Engineer: The target is a RING-type E3 ubiquitin transferase from Dreissena polymorpha, possibly just one domain of it: MSASTSRQDLCPICKEEIEISKNNWVAIQWKGVKGINEASVKRKDNLVIEAGTKVHKKCRQHYTNDKSIKSYVEKQSCSSVQKRTTRQSS

The starting design is a 94-residue minibinder: PSLAEMAVAAGLSAGEIRRVMRILDRINNRLDDMADMLTRLQEFADRMAEATGSKRKKKMYEDMSKYVLERRLRLTDISAFYARQYREAEALLN

Where do they meet?

Analyst: The binder's second helix lies along the target's Gln29, Trp30 and Lys31 and reaches its Lys57, mostly with polar side chains. The third helix runs from the target's Ile20 and Trp25, past Ala27 and Gly52, to Trp30. Every structure and every effect on binding here comes from computation, not experiment.

Engineer: What does p.Asn28Phe do in the binder's second helix?

Analyst: It is computed to be strongly unfavorable. Asn28 rests against the target's Trp30. Phenylalanine could in principle stack on that ring, but the variant cannot be placed reliably on the target, so no contacts explain the result.

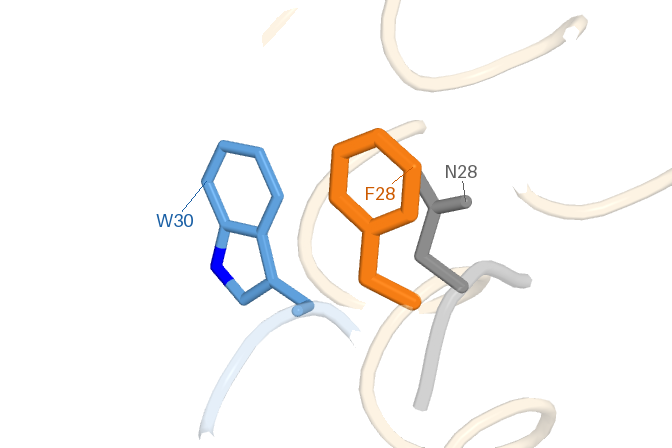
The site of p.Asn28Phe beside target Trp30, with the old side chain gray, the new one orange and target residues blue. These views use one predicted model apiece and draw its polar contacts as dashes; only those that persist from model to model count as bonds in the text.

Engineer: And p.Asp36Glu, further along that helix?

Analyst: The modelled interaction gets weaker. Asp36 hydrogen-bonds to the target's Gln29, whereas Glu36 finds no lasting partner. The charge is the same, so the extra methylene probably carries the carboxylate out of position.

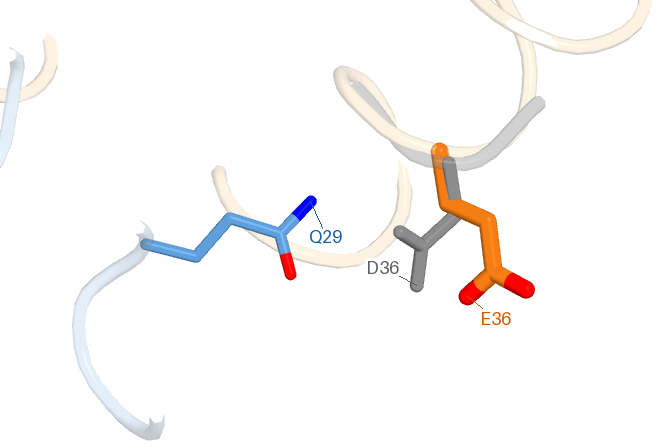
Close-up of p.Asp36Glu with target Gln29.

Engineer: How does p.Thr76Ile fare in the third helix?

Analyst: It is computed to be favorable and becomes the running best. Thr76 sits over the target's Ala27 and Gly52. Isoleucine keeps both and also reaches the target's Trp25. Small residues leave room on this strand surface, and a longer, wholly nonpolar side chain seems to fill it better.

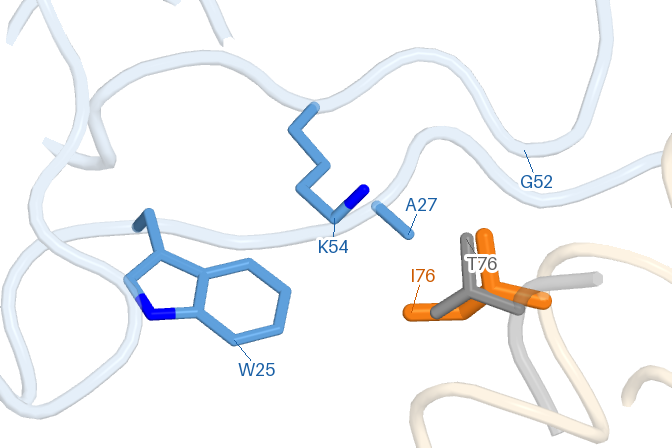
Close-up of p.Thr76Ile with target Trp25, Ala27, Gly52 and Lys54.

Engineer: On that design, what about p.Ala35Leu, p.Ile76Glu and p.Tyr86Phe together?

Analyst: The modelled interaction gets much weaker, with no trustworthy arrangement of the complex. Beforehand, Ala35 grazes the target's Gln29, Ile76 covers its Trp25, Ala27 and Gly52, and Tyr86 leans on its Trp30. Burying a carboxylate at 76 is a plausible cost, but the changes cannot be separated.

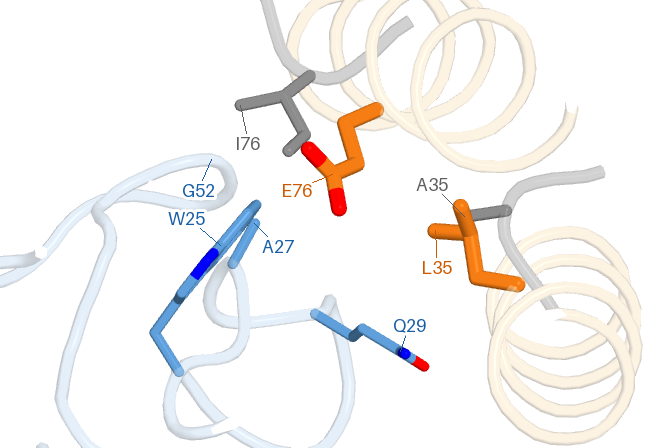
The sites of p.Ile76Glu and p.Ala35Leu with target Trp25, Ala27, Gln29 and Gly52.

Engineer: What happens to p.Asn28Phe with Ile76 in place?

Analyst: It is again computed to be strongly unfavorable. This time Phe28 is seen against the target's Trp30, as Asn28 is. However, binder Asp32 loses its packing with that ring, and binder Arg87 its salt bridge to the target's Glu50. Elsewhere, binder Gln42 meets the target's Asn23, and Arg72 hydrogen-bonds to Asn23 and the Trp25 backbone. This suggests a shifted binder whose gains do not cover its losses.

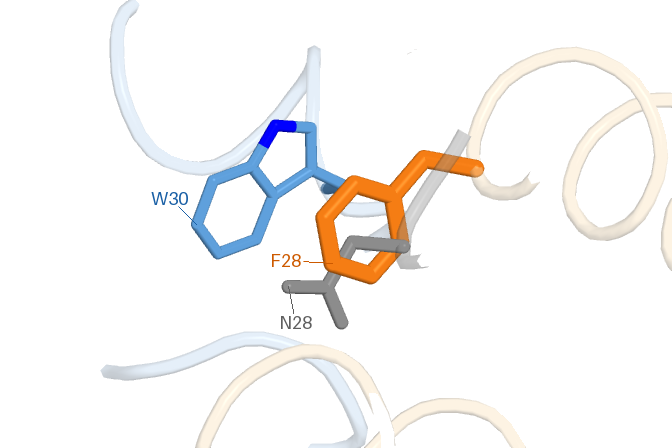
Close-up of p.Asn28Phe in the Ile76 design, with target Trp30.

Engineer: Suppose p.Asn28Phe comes with p.Ala35Leu and p.Glu88Gln.

Analyst: The modelled interaction gets stronger, and all three changes enter the running best. Locally little differs: Phe28 stays against the target's Trp30, Leu35 only brushes its Gln29, and residue 88 has no consistent target contact either way. The gains lie in the third helix, where Leu69 meets the target's Trp25, Ala83 its Glu50 and Arg87 its Trp30. The binder may be seated better, but the credit belongs to the combination, especially as Phe28 alone does poorly.

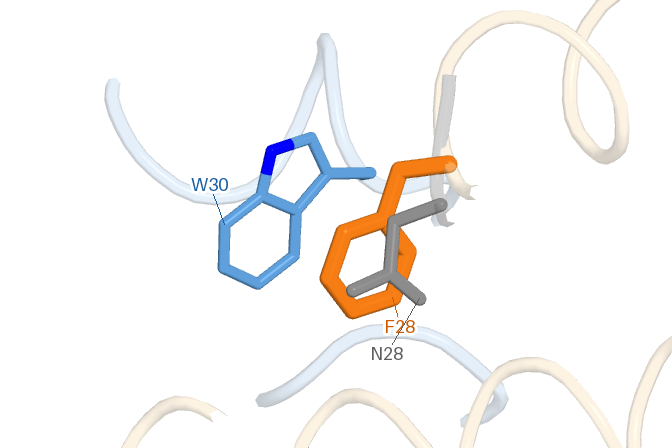
Close-up of p.Asn28Phe in the combined variant, with target Trp30.

Engineer: What is the effect of p.Tyr86Trp, near the end of the third helix?

Analyst: It is computed to be unfavorable. Trp86 touches the target's Trp30 as tyrosine does, but binder Ala83 parts from the target's Glu50 and binder Arg87 from Trp30. The differently shaped ring appears to disturb its neighbors' fit.

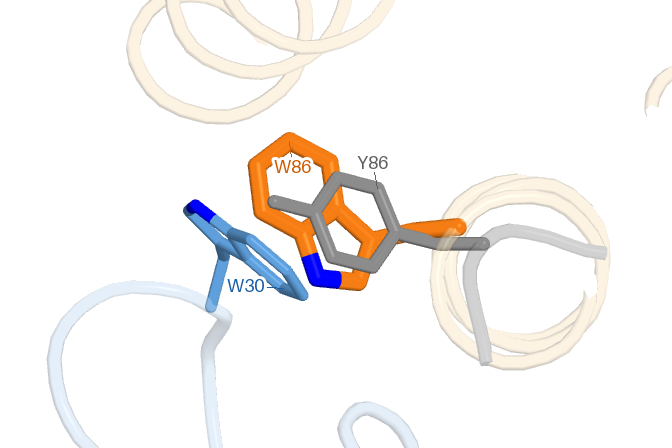
Close-up of p.Tyr86Trp with target Trp30.

Engineer: How about p.Glu43Ser, p.Leu69Tyr and p.Arg87Gly?

Analyst: That set is computed to be very unfavorable, and where the binder sits becomes uncertain. In the running best, Glu43 skims the target's Asn23 and Lys57, Leu69 lies against its Ile20 and Trp25, and Arg87 touches its Trp30 and pairs with its Glu50. Glycine removes that ion pair and can loosen a helix, while tyrosine may crowd the nonpolar patch, though no single cause is isolated.

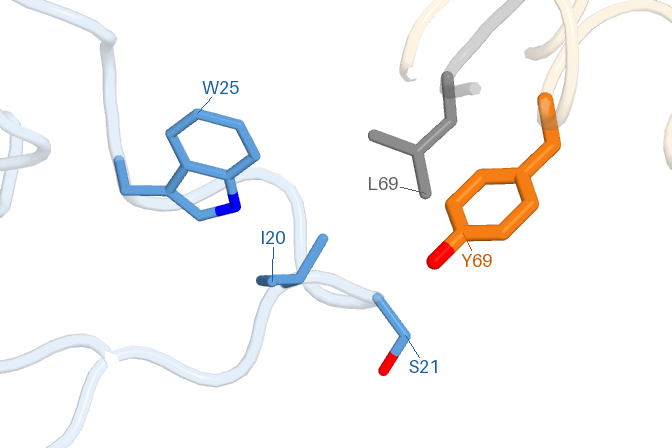
The site of p.Leu69Tyr with target Ile20, Ser21 and Trp25.

Engineer: And p.Arg87Glu by itself?

Analyst: The modelled interaction gets far weaker. Glu87 still touches the target's Trp30, but the salt bridge to its Glu50 is gone, and the like charges probably repel. Binder Asp32 also loses its packing with Trp30 and its hydrogen bonds to the target backbone at Trp30 and Lys31. New hydrogen bonds, from binder Arg72 to the target's Trp25 backbone and binder Ser79 to its Gln29, do not compensate.

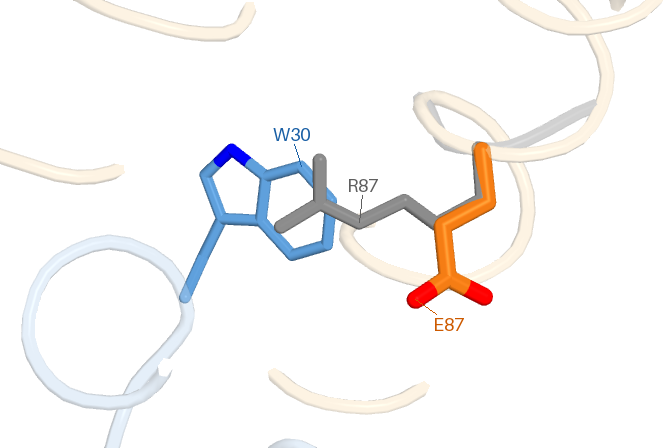
Close-up of p.Arg87Glu with target Trp30, the old binder laid onto the new pose.

Engineer: What does p.Ala83Ser do, a helical turn earlier?

Analyst: It is computed to be unfavorable. Ala83 nestles against the target's Trp30 and Glu50, while Ser83 keeps Trp30 and trades Glu50 for the target's Ala51. The hydroxyl gains no hydrogen bond to the target, so it may be paying to shed water with nothing in return.

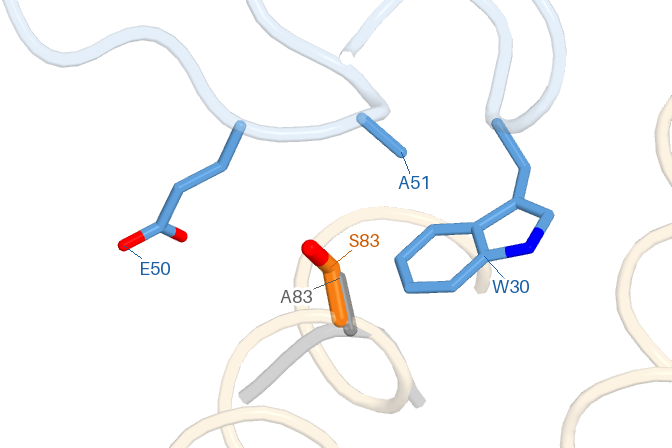
Close-up of p.Ala83Ser with target Trp30, Glu50 and Ala51.

Engineer: What comes of p.Arg87Pro?

Analyst: A much weaker modelled interaction. Proline retains contact with the target's Trp30 but cannot pair with its Glu50, and binder Asp32 loses the same packing and backbone hydrogen bonds as in the Glu87 variant. Proline may also distort the helix, but the shared losses suggest that arginine helps hold both helices in place around Trp30.

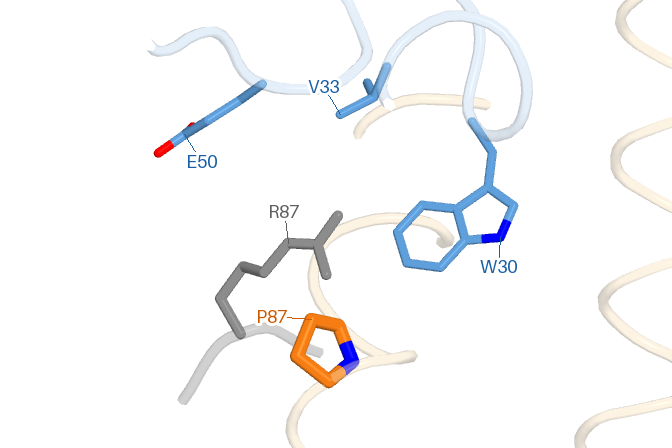
Close-up of p.Arg87Pro with target Trp30, Val33 and Glu50.

Engineer: Take another third-helix position, with p.Arg72Glu.

Analyst: That change is computed to be highly unfavorable, and it yields no dependable model of the complex. Arg72 lies against the target's Trp25. A long, positive side chain suits the electron-rich face of an indole better than a carboxylate does, which is a possible reason, although there are no new contacts to confirm it.

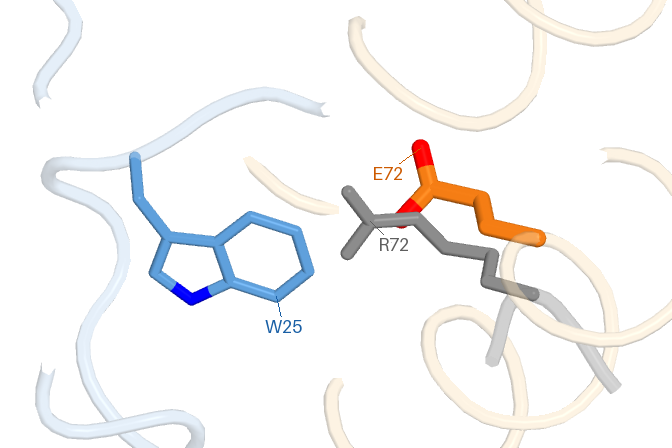
The site of p.Arg72Glu with target Trp25.

Engineer: How does p.Tyr86His compare with the running best?

Analyst: The modelled interaction gets much weaker. His86 still meets the target's Trp30, yet binder Ala83 loses the target's Glu50 and binder Arg87 loses Trp30, just as with tryptophan. Since both a smaller and a larger ring do this, tyrosine's particular shape seems to matter.

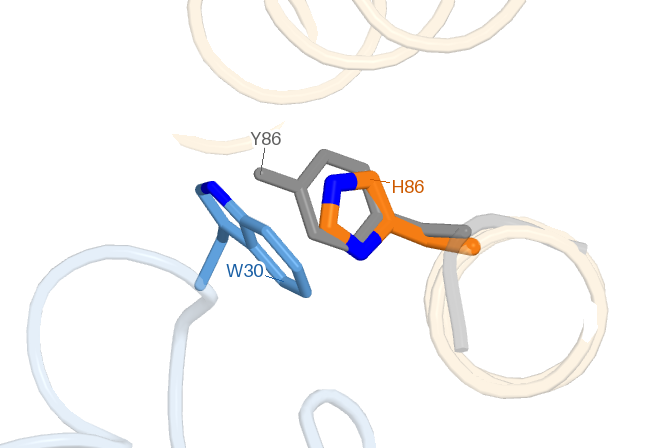
Close-up of p.Tyr86His with target Trp30.

Engineer: What about p.Asp32Lys, in the second helix?

Analyst: It is computed to be strongly unfavorable, with no convincing placement of the binder. Asp32 tucks against the target's Gln29 and Trp30 and hydrogen-bonds to its backbone at Trp30 and Lys31. A short carboxylate is well suited to accepting bonds from the exposed amides at the start of a helix. Lysine's side chain cannot do that, and may also repel the target's Lys31.

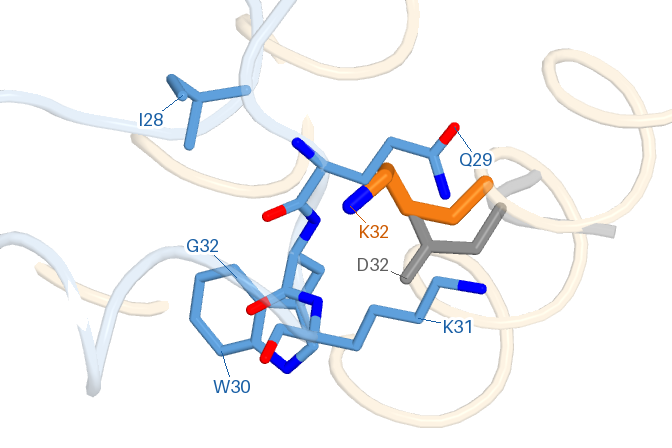
The p.Asp32Lys variant laid onto the earlier design's pose, with target Ile28, Gln29, Trp30, Lys31 and Gly32.

Engineer: And the combination of p.Leu35Phe, p.Glu43Pro and p.Leu69Met?

Analyst: The modelled interaction gets far weaker, and the binding geometry is unresolved. Leu35 has only a glancing contact with the target's Gln29, as does Glu43 with its Asn23 and Lys57, while Leu69 covers its Ile20 and Trp25. Proline within the second helix could disrupt the fold, but the other changes may contribute.

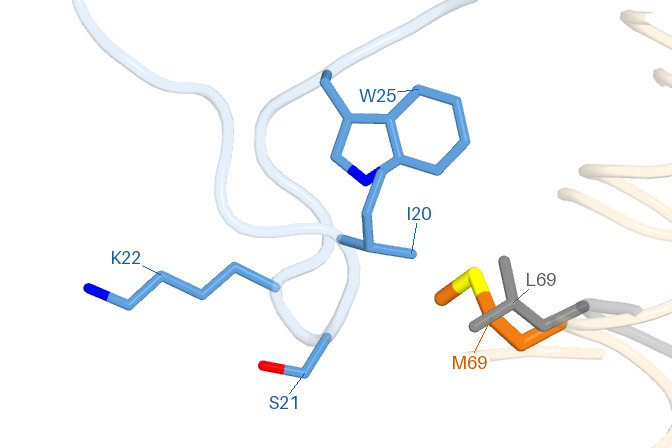
The site of p.Leu69Met with target Ile20, Ser21, Lys22 and Trp25.

Engineer: What does p.Ser79Thr do in the third helix?

Analyst: It is computed to be favorable, so Thr79 joins the running best. Ser79 hardly reaches the target's Ala51 and Gly52, whereas threonine settles against Ala51. Binder Leu35 also closes onto the target's Gln29. The added methyl group probably fills a small gap beside the target's loop.

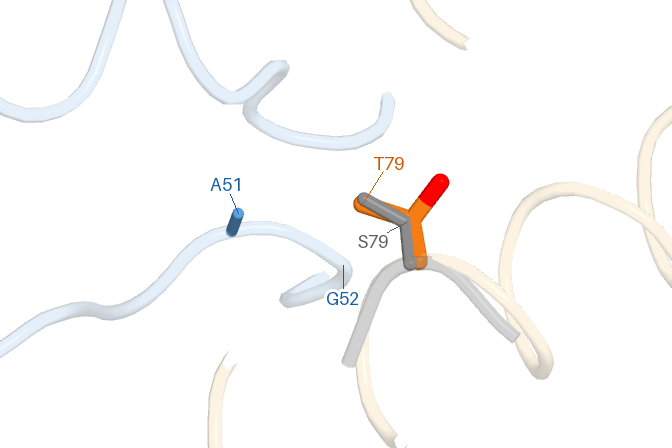
Close-up of p.Ser79Thr with target Ala51 and Gly52.

Engineer: From there, what about p.Glu43Asp?

Analyst: It is computed to be about neutral, and the running best keeps Glu43. In that design the glutamate forms a salt bridge with the target's Lys57, while the shorter aspartate only grazes Lys57 and Asn23. This ion pair apparently adds little, perhaps because water competes for it.

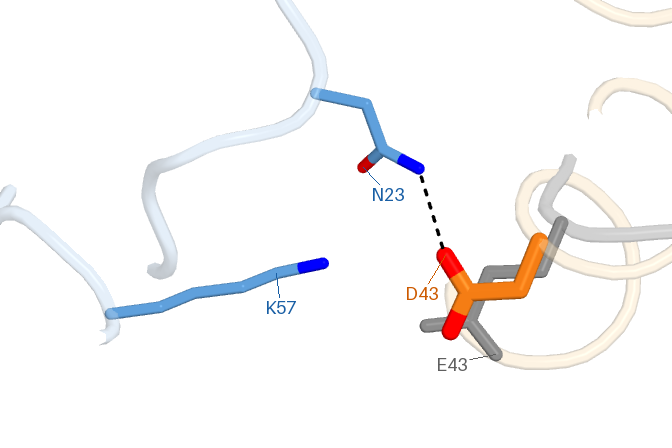
Close-up of p.Glu43Asp with target Asn23 and Lys57.

Engineer: How do p.Asp25Asn, p.Ile76Val and p.Thr79Met do together?

Analyst: The modelled interaction gets weaker. Binder Asn25 preserves aspartate's hydrogen bond to the target's Trp30. Val76 keeps the target's Ala27 and Gly52 but falls short of its Trp25. Met79 spreads from the target's Ala51 to its Gln29 and Gly52, and binder Asp32 loses its packing against the target's Lys31. The missing Trp25 contact echoes Thr76, though these changes are not separated.

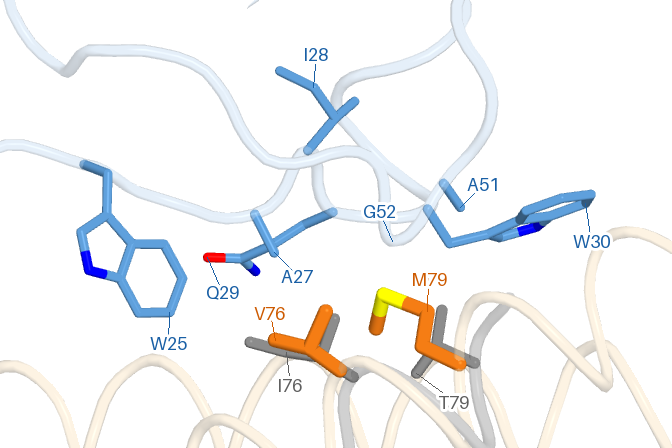
Close-up of p.Ile76Val and p.Thr79Met with target Trp25, Ala27, Ile28, Gln29, Trp30, Ala51 and Gly52.

Engineer: And p.Leu35Val with p.Glu43Arg and p.Leu69Ile?

Analyst: They are computed to be very unfavorable, and each position loses contact. Val35 retreats to a light touch on the target's Gln29. Arg43 gives up the salt bridge to the target's Lys57, which now shares its charge. Ile69 no longer holds the target's Ile20 and Trp25, perhaps because it branches closer to the backbone than leucine. Any of these could contribute.

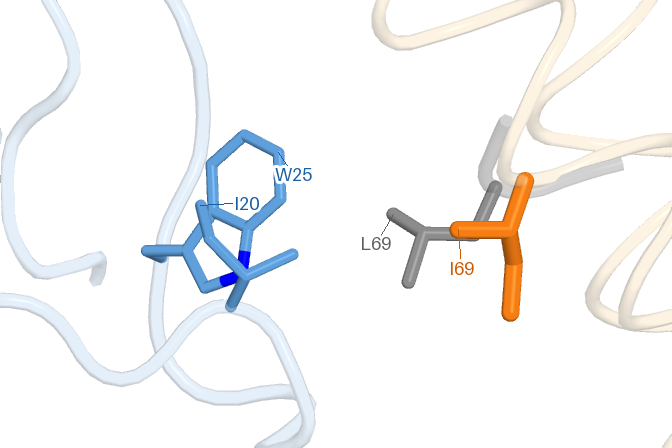
Close-up of p.Leu69Ile with target Ile20 and Trp25.

Engineer: Which design is best overall?

Analyst: The one carrying p.Asn28Phe, p.Ala35Leu, p.Thr76Ile, p.Ser79Thr and p.Glu88Gln. Its modelled interaction is much stronger than the starting design's, and its interface is predicted with confidence.

Its sequence is: PSLAEMAVAAGLSAGEIRRVMRILDRIFNRLDDMLDMLTRLQEFADRMAEATGSKRKKKMYEDMSKYVLERRLRLIDITAFYARQYRQAEALLN

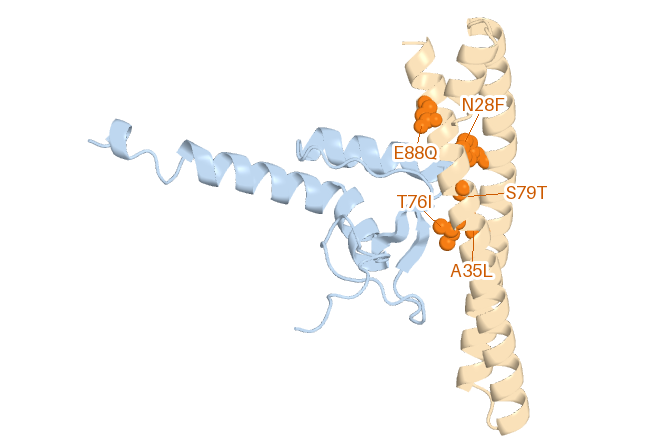
The whole final complex, with the target pale blue, the binder pale orange and side chains that differ from the start as orange spheres.

Engineer: So what does this target want from a binder?

Analyst: The predictions favor a close fit around its two tryptophans. Around the target's Trp25, Ile20, Ala27 and Gly52, they favor nonpolar cover from binder Leu69, Leu73 and Ile76, with Arg72 alongside the ring. Threonine at binder position 79 suits the neighboring target Ala51.

Around the target's Trp30, they favor binder Ala83, Tyr86 and Arg87, with the arginine paired to the target's Glu50. From the second helix, Asp25 hydrogen-bonds to Trp30, and the short acids Asp32 and Asp36 engage the target's stretch from Gln29 to Lys31. Binder Phe28, Leu35 and Gln88 are supported only as a set, and either acid serves at 43.

The predictions argue against reversing the charge at binder positions 32, 72 or 87, lengthening Asp36, putting serine at 83, swapping Tyr86 for histidine or tryptophan, placing proline at 87, or adding Phe28 alone. Replacing Leu69, or making residue 76 charged or valine, also looks risky, though that evidence comes only from combined changes.